# Mutating a nanobody against an SRA1/Sec31 domain-containing protein

The target is an SRA1/Sec31 domain-containing protein from fabids, possibly a single domain of it.

Target sequence: MSHQKSVITTLTRLFNETSEALGGARANPGKKREIEDNSRKIGALFAKLNSGDISRNAADKLVQLCQALDNGDFGTALQIQVLLTTSEWDECNFWLATLKRMIKTRQNVRL

Starting nanobody, numbered sequentially like the target: QVQLVESGGGLVQAGGSLRLSCAASGFTGSIDVEHWYRQAPGKEREWVAAIQAETGTRHYADSVKGRFTISRDNAKNTVYLQMNSLKPEDTAVYYCNVLVETSKFELSKYWGQGTQVTVSS

Structure prediction before any mutation:
Amino acid sequence: MSHQKSVITTLTRLFNETSEALGGARANPGKKREIEDNSRKIGALFAKLNSGDISRNAADKLVQLCQALDNGDFGTALQIQVLLTTSEWDECNFWLATLKRMIKTRQNVRL
Amino acid sequence: QVQLVESGGGLVQAGGSLRLSCAASGFTGSIDVEHWYRQAPGKEREWVAAIQAETGTRHYADSVKGRFTISRDNAKNTVYLQMNSLKPEDTAVYYCNVLVETSKFELSKYWGQGTQVTVSS
């Protein structure tokens, strides 16, 4: 079982659901900039996952975060996002704020 | 200007207690997470505890669980670290750190200057 493939699958779903919550193709310019920034930041994370250029600690936390997202447990996902800021900051800061925002946006969607 | 002012450090015998404080001011944005870190002589800085500002959820490093308690006074924008059952191994400079959400796309870390904690046997 590929943990990296599972993370990419879950975060792609999160990105798609967040993008739709922001308006998708009909998003206003501010929301379009947000969608574009989310895409860029998550794409950078995916590139590191695909190349194996990610520490074991960060990868393990991302797996746990994605398992929480798959269960609809956004509170736990946000707690794990906080833990990435504690010891993985230098590696992860580029996409950490984006990850937080997408999780919070998804949490606020009643679907 | 972001300012983080730590206080409460000092010299204490093993088994004793200290309470550290960190007052935060001057930030533009919202506090996301407040942390305590420590750095012992000749060692890398290590994380000790965190509190999420929105939920009050607390997190601890394994080495301090059960002995240290992080808490927050929302009215004063002040975070505390209650340190009980102190050991010589807890001797370090303790740093306050605040994660601030400065824009939709960015978190920024701000650091205090540190307060010395010395635990003697």

Every structure and binding outcome described here comes from computation rather than experiment.

## CDR3 and its neighbouring loops

As long as K104W and F105Y are included together in CDR3, the binder is predicted to track the starting design closely. Binder position 104 trades a salt bridge with target E34 for packing on R33, keeping its backbone hydrogen bond to R101. The ring at 105 moves from target E34 and D37 to R101. The exchanges apparently balance, and neither mutation is kept.

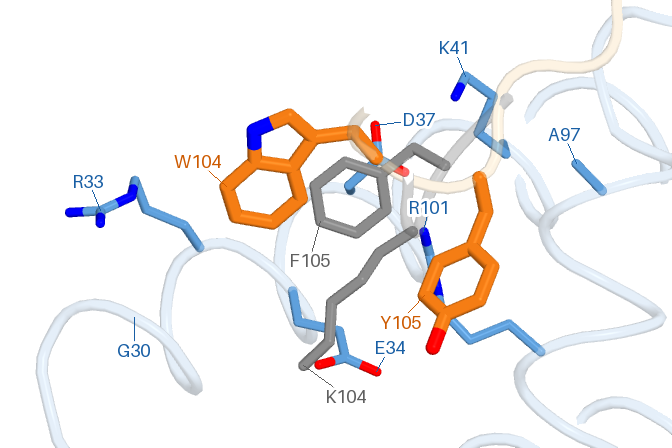
K104W and F105Y near target R33, E34, D37 and R101, with old side chains in gray, new ones in orange and target residues in blue. Only one of the repeated predictions is pictured each time, with dashes for its possible hydrogen bonds; some don't hold up in repeat predictions, and the text doesn't count them.

Predicted affinity after L99Y stands far below that of the starting design. The CDR3 leucine packs against target T85 and W89, whereas the tyrosine mutant cannot be placed reliably. A long, rigid ring may not fit the space that leucine fills.

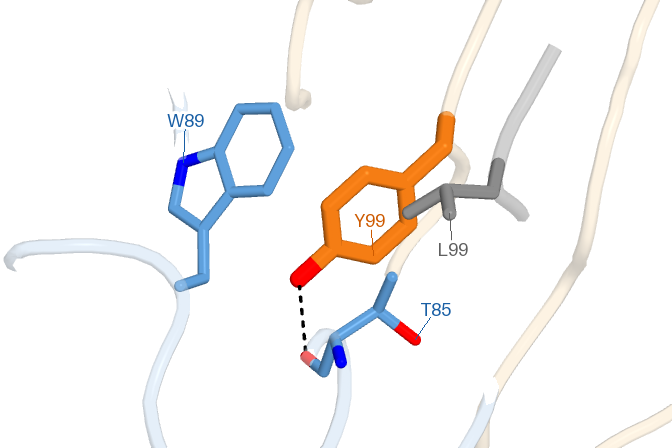
L99Y beside target T85 and W89.

Looking at D32P in CDR1 with L107F in CDR3, the computed binding verdict is strongly unfavorable. Binder D32 packs on target K100 and forms a salt bridge with it, while L107 rests on W89 and A97. The mutant has no dependable binding geometry. Proline removes the charge and constrains the backbone, but its effect cannot be separated from the phenylalanine's.

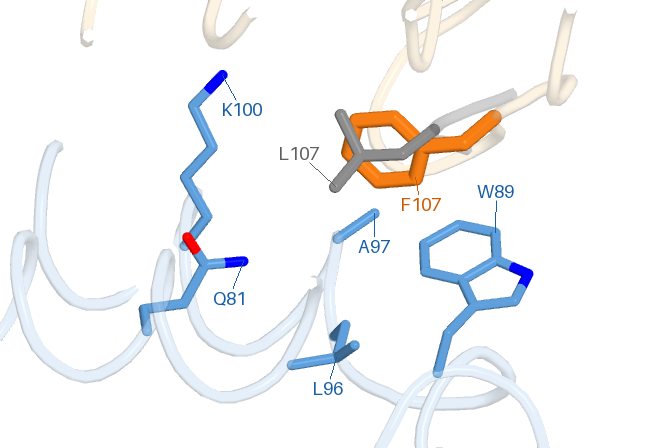
L107F, laid onto the earlier design's pose, among target Q81, W89, L96, A97 and K100.

The K104D and K109T form of the binder is expected to grip the target less tightly than the starting design. Of these CDR3 lysines, K104 pairs with target E34, and K109 hydrogen-bonds to the T85 backbone while lying against W89. The mutant's placement is uncertain. Aspartate could repel target E34, and threonine is probably too short to replace K109, so either may contribute.

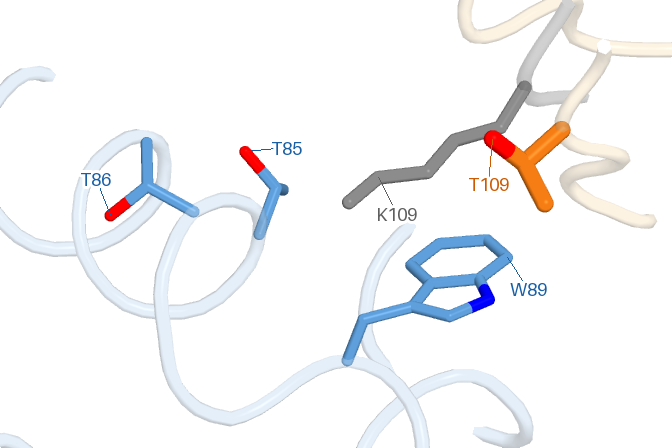
K109T near target T85, T86 and W89.

Judged against the starting design, Q52L confers diminished binding in the model. This CDR2 glutamine packs on target V82, a seemingly natural partner for leucine, yet no convincing pose emerges for the mutant. The original contact does not explain the loss.

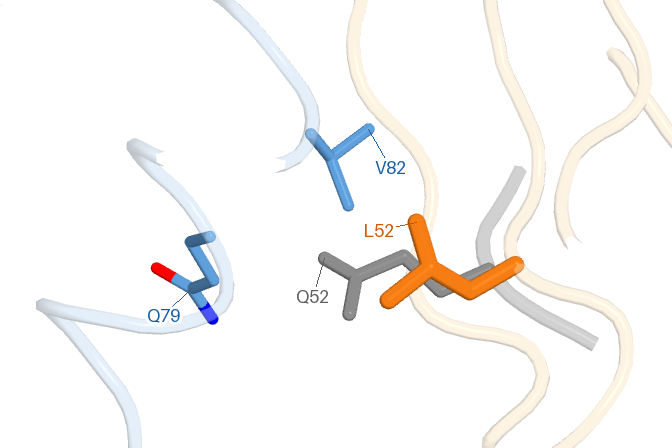
Q52L beside target Q79 and V82.

From what the model says, V33I with L99V likely diminishes binding severely. Binder V33, in CDR1, sits against target V82, and L99 against T85 and W89. One side chain grows and the other shrinks, and the resulting complex is poorly defined. Both remain hydrophobic, which suggests that shape matters at one or both sites.

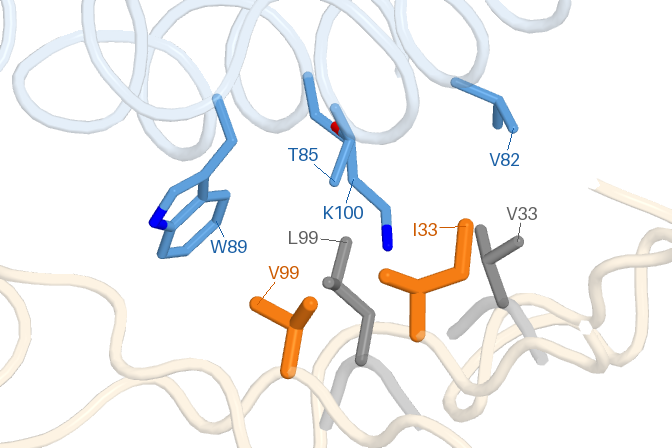
V33I and L99V with target V82, T85, W89 and K100.

As long as Q52F is included, the binder is predicted to underperform the starting design by a wide margin. Glutamine's contact with target V82 gives way to an unresolved arrangement. Since the ring fares worse than leucine did, space here may be limited, and the polar amide may also matter.

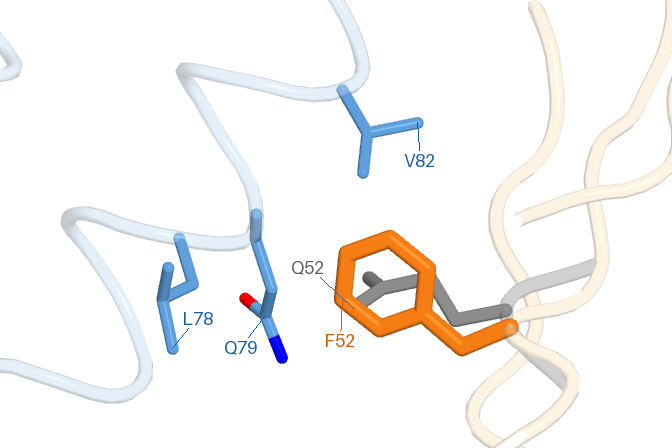
Q52F near target L78, Q79 and V82.

Modelled affinity after L99M stands below that of the starting design, though the drop is smaller than with tyrosine. The model cannot settle on a complex, so it is unclear whether the packing on target T85 and W89 survives. All the replacements tried at 99 are consistent with a site fitted to leucine's length and branching.

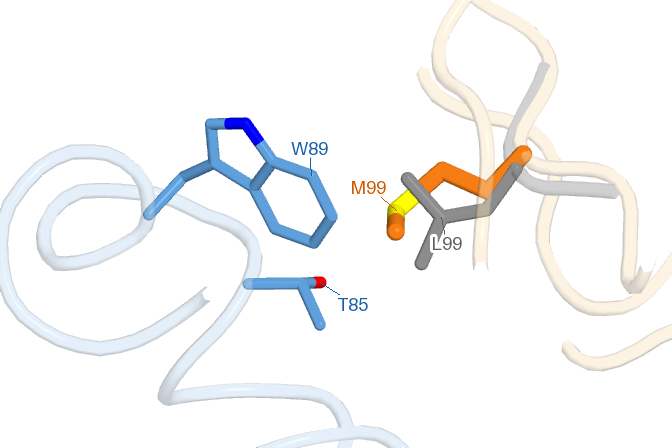
L99M beside target T85 and W89.

Looking at K109L, the predicted binding verdict is strongly unfavorable. Leucine could in principle pack on target W89, but it cannot donate lysine's side-chain hydrogen bond to the T85 backbone, and the mutant finds no reliable position. Together with the threonine mutant, this suggests that binder position 109 needs a long side chain with a polar, probably positive, tip.

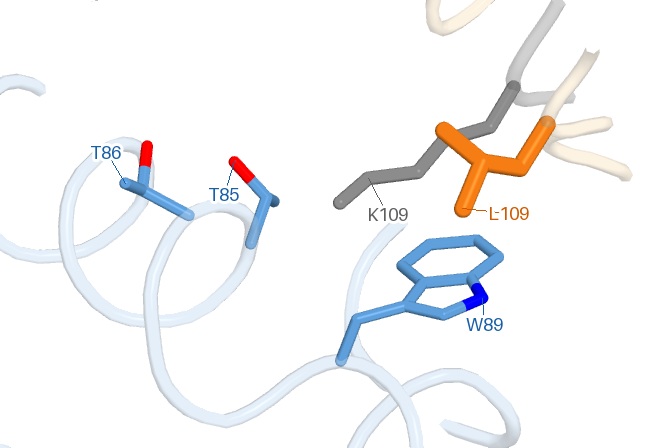
K109L near target T85, T86 and W89.

The S103N and L107M form of the binder grips the target about as tightly as the starting design in the prediction. Neither serine nor asparagine at CDR3 position 103 makes a lasting target contact, and methionine at 107 covers target W89 and A97 as leucine does. These contacts are essentially unchanged, and neither mutation is carried forward.

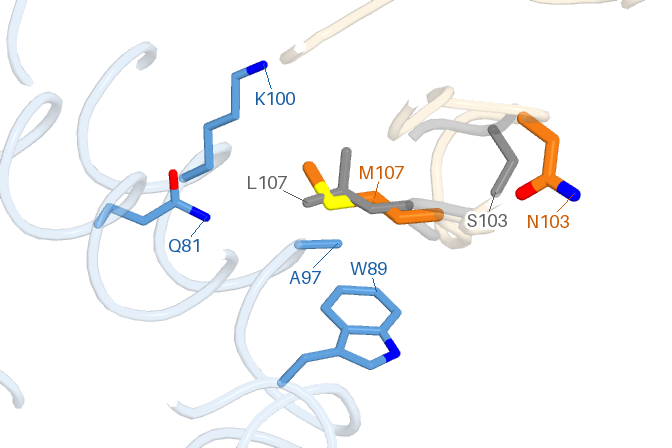
S103N and L107M with target Q81, W89, A97 and K100.

## The surfaces around target K100 and V82

Judged against the starting design, which is still the best design so far, D32S confers diminished predicted binding. Aspartate's packing and salt bridge with target K100 are reduced to a hydrogen bond from serine. Binder H35 gains a hydrogen bond to target T86, but apparently this does not repay the loss of the charge pair.

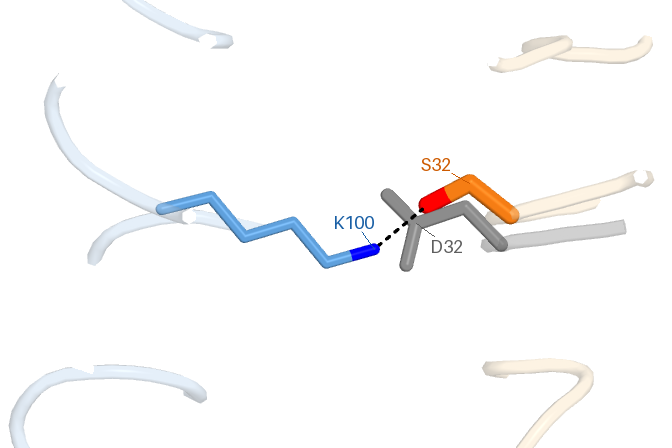
D32S beside target K100.

From what the model says, H59F likely enhances binding. The CDR2 histidine packs only on target Q79, while phenylalanine also reaches V82 and L83, and binder H35 gains packing on T85. A nonpolar ring plausibly suits this exposed hydrophobic patch of helix better than a polar imidazole. H59F is kept, and this mutant becomes the best design so far.

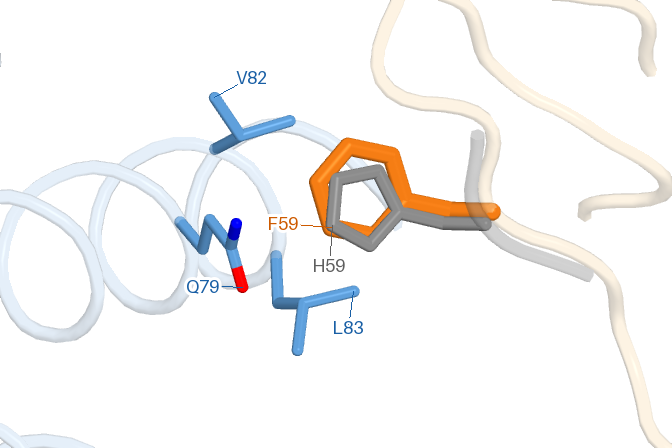
H59F against target Q79, V82 and L83.

As long as E54A and L107K are included, the binder is expected to underperform the best design so far. Alanine removes the salt bridge between CDR2 and the target's K104. Binder L107, which in this design packs on target W89, L96 and A97, becomes a lysine that retains only A97 and brings positive charge close to K100. Binder D32 also loses its packing on that lysine. Both mutations look ill suited to a basic stretch of the target, though their shares are unknown.

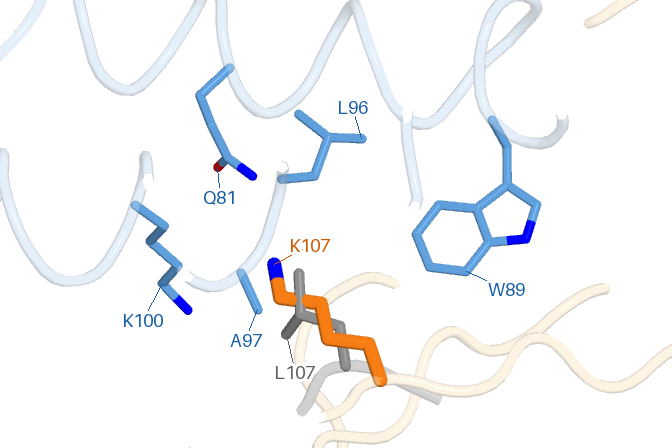
L107K among target Q81, W89, L96, A97 and K100.

Computed affinity after Q52V and K109R stands below that of the best design so far. Valine at 52 only grazes target V82. Arginine at 109 stays on target W89 and swaps the hydrogen bond to the T85 backbone for a salt bridge with D90, while binder H35 loses its packing on T85. The other losses at position 52 make valine a suspect, but this mutant does not isolate it.

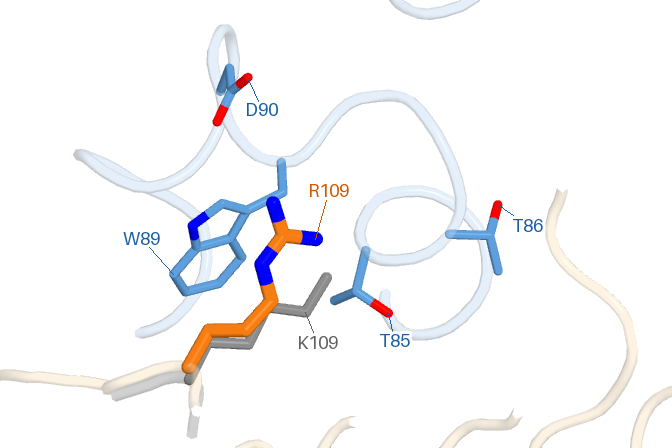
K109R near target T85, T86, W89 and D90.

Looking at D32Q with F105E, the modelled binding verdict is strongly unfavorable. In the best design so far, binder D32 pairs with target K100, and F105 lies against E34, D37 and R101. No trustworthy complex is obtained for the mutant. Glutamine gives up the charge pair and glutamate introduces an acid near acidic target residues, so either could be costly.

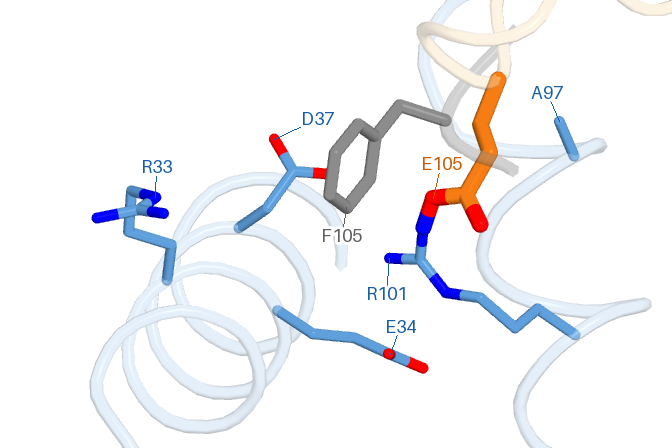
F105E near target R33, E34, D37, A97 and R101.

The V33Y form of the binder is predicted to grip the target far less tightly than the best design so far. Tyrosine still packs on target V82, and binder E101 gains a salt bridge with target R101. However, framework residue Y37 loses its hydrogen bond to the target's T86 backbone, and binder K104 loses its backbone hydrogen bond to R101. Such scattered changes suggest that the bulky ring shifts the whole nanobody.

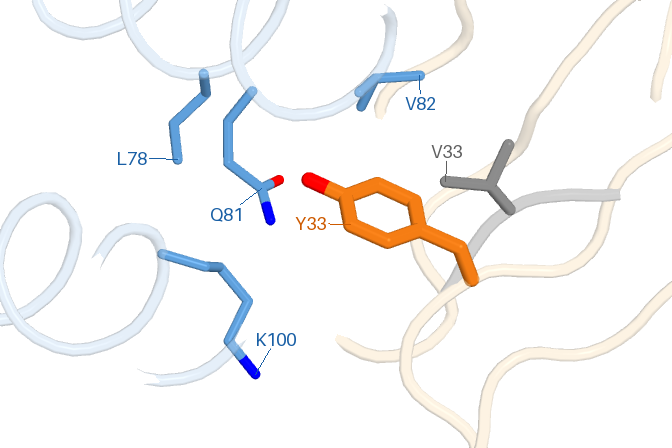
V33Y among target L78, Q81, V82 and K100.

## The helical face from target Q79 to R101

Judged against the best design so far, L107Y with K109R confers improved binding in the model. Tyrosine preserves leucine's packing on target W89, L96 and A97 and adds a hydrogen bond to Q81. Arginine remains on W89 without lysine's bond to the T85 backbone, and here it shows no salt bridge with D90. The tyrosine, combining a broad ring with a hydroxyl, offers a plausible explanation, but neither mutation is tested alone. Both are carried forward alongside H59F.

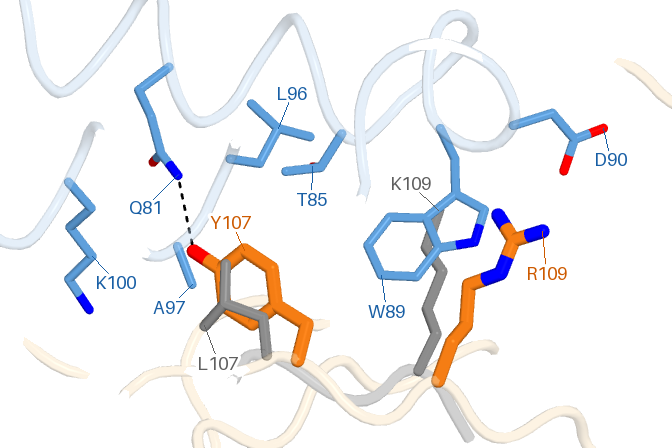
L107Y and K109R with target Q81, T85, W89, D90, L96, A97 and K100.

From what the model says, K104S with F105A likely enhances binding over the best design so far. In that design, binder K104 no longer holds a stable target contact, and F105 packs only on target R101. Serine brushes target D37, K41 and R101, while alanine packs on A97 and R101 and makes a backbone hydrogen bond to T98. The smaller side chains may together let CDR3 settle closer to the helix. Both mutations are kept.

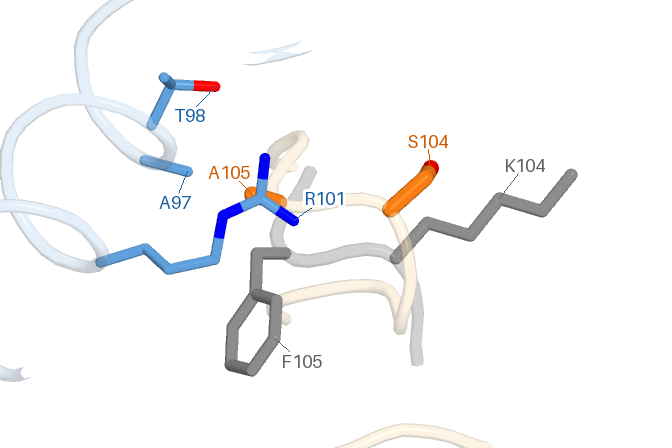
K104S and F105A near target A97, T98 and R101.

As long as F59W and S104G are included, the binder is predicted to track the best design so far closely. Tryptophan covers target Q79, V82 and L83 as phenylalanine does, and glycine lightly touches D37 and R101 but no longer K41. Binder E101 gains packing on target K100, while H35 loses its hydrogen bond and packing with T85, and A105 its backbone bond to T98. With no net advantage, neither mutation is kept.

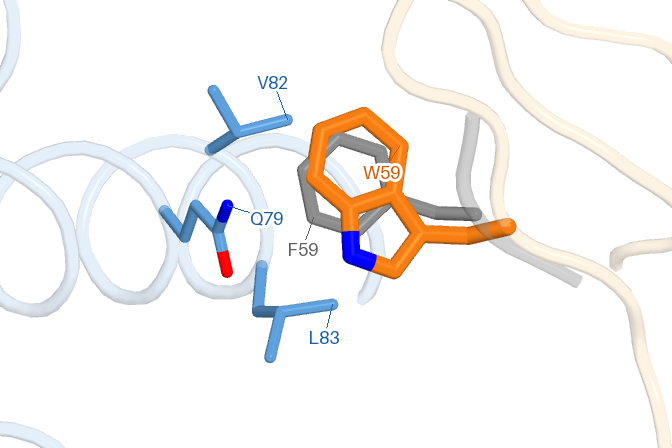
F59W against target Q79, V82 and L83.

## What the target asks of a binder

The best design overall carries H59F, K104S, F105A, L107Y and K109R. It is predicted to bind far better than the starting nanobody, although confidence in its modelled interface is only moderate.

Final sequence: QVQLVESGGGLVQAGGSLRLSCAASGFTGSIDVEHWYRQAPGKEREWVAAIQAETGTRFYADSVKGRFTISRDNAKNTVYLQMNSLKPEDTAVYYCNVLVETSSAEYSRYWGQGTQVTVSS

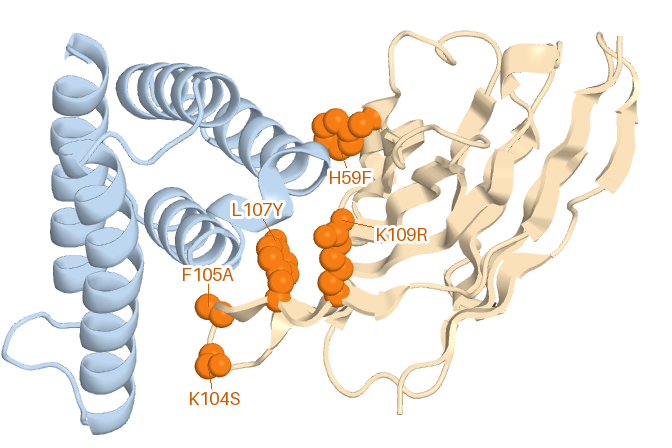
The final complex, with the target in pale blue, the binder in pale orange and side chains that differ from the start as orange spheres.

The predictions favor closely fitted packing on the helical surface from target Q79 to W89. A large, nonpolar aromatic at binder position 59 covers target Q79, V82 and L83, and this is the only gain traced to a single mutation. Binder V33 and Q52 meet target V82, and L99 meets T85 and W89, with every mutant that alters them faring worse. Binder H35, Y37 and W47, never mutated, hold target T86, with H35 also engaging T85.

In CDR3, the predictions favor tyrosine at 107, which packs on target W89, L96 and A97 and hydrogen-bonds to Q81, and a long basic residue at 109 against W89. Small residues at 104 and 105 are favored as a pair, at least alongside the other retained mutations. Acidic binder residues meet the target's lysines: D32 and E101 pair with K100, E54 with the target's K104, and E106 with K41. Of these, only D32 is tested alone.

The predictions argue against aromatic bulk at binder positions 33, 52 and 99, a short or purely hydrophobic residue at 109, and loss of the acid at 32. Less certainly, because the evidence comes from paired mutations, they disfavor removing E54, placing a positive charge at 107, or adding acids at 104 or 105.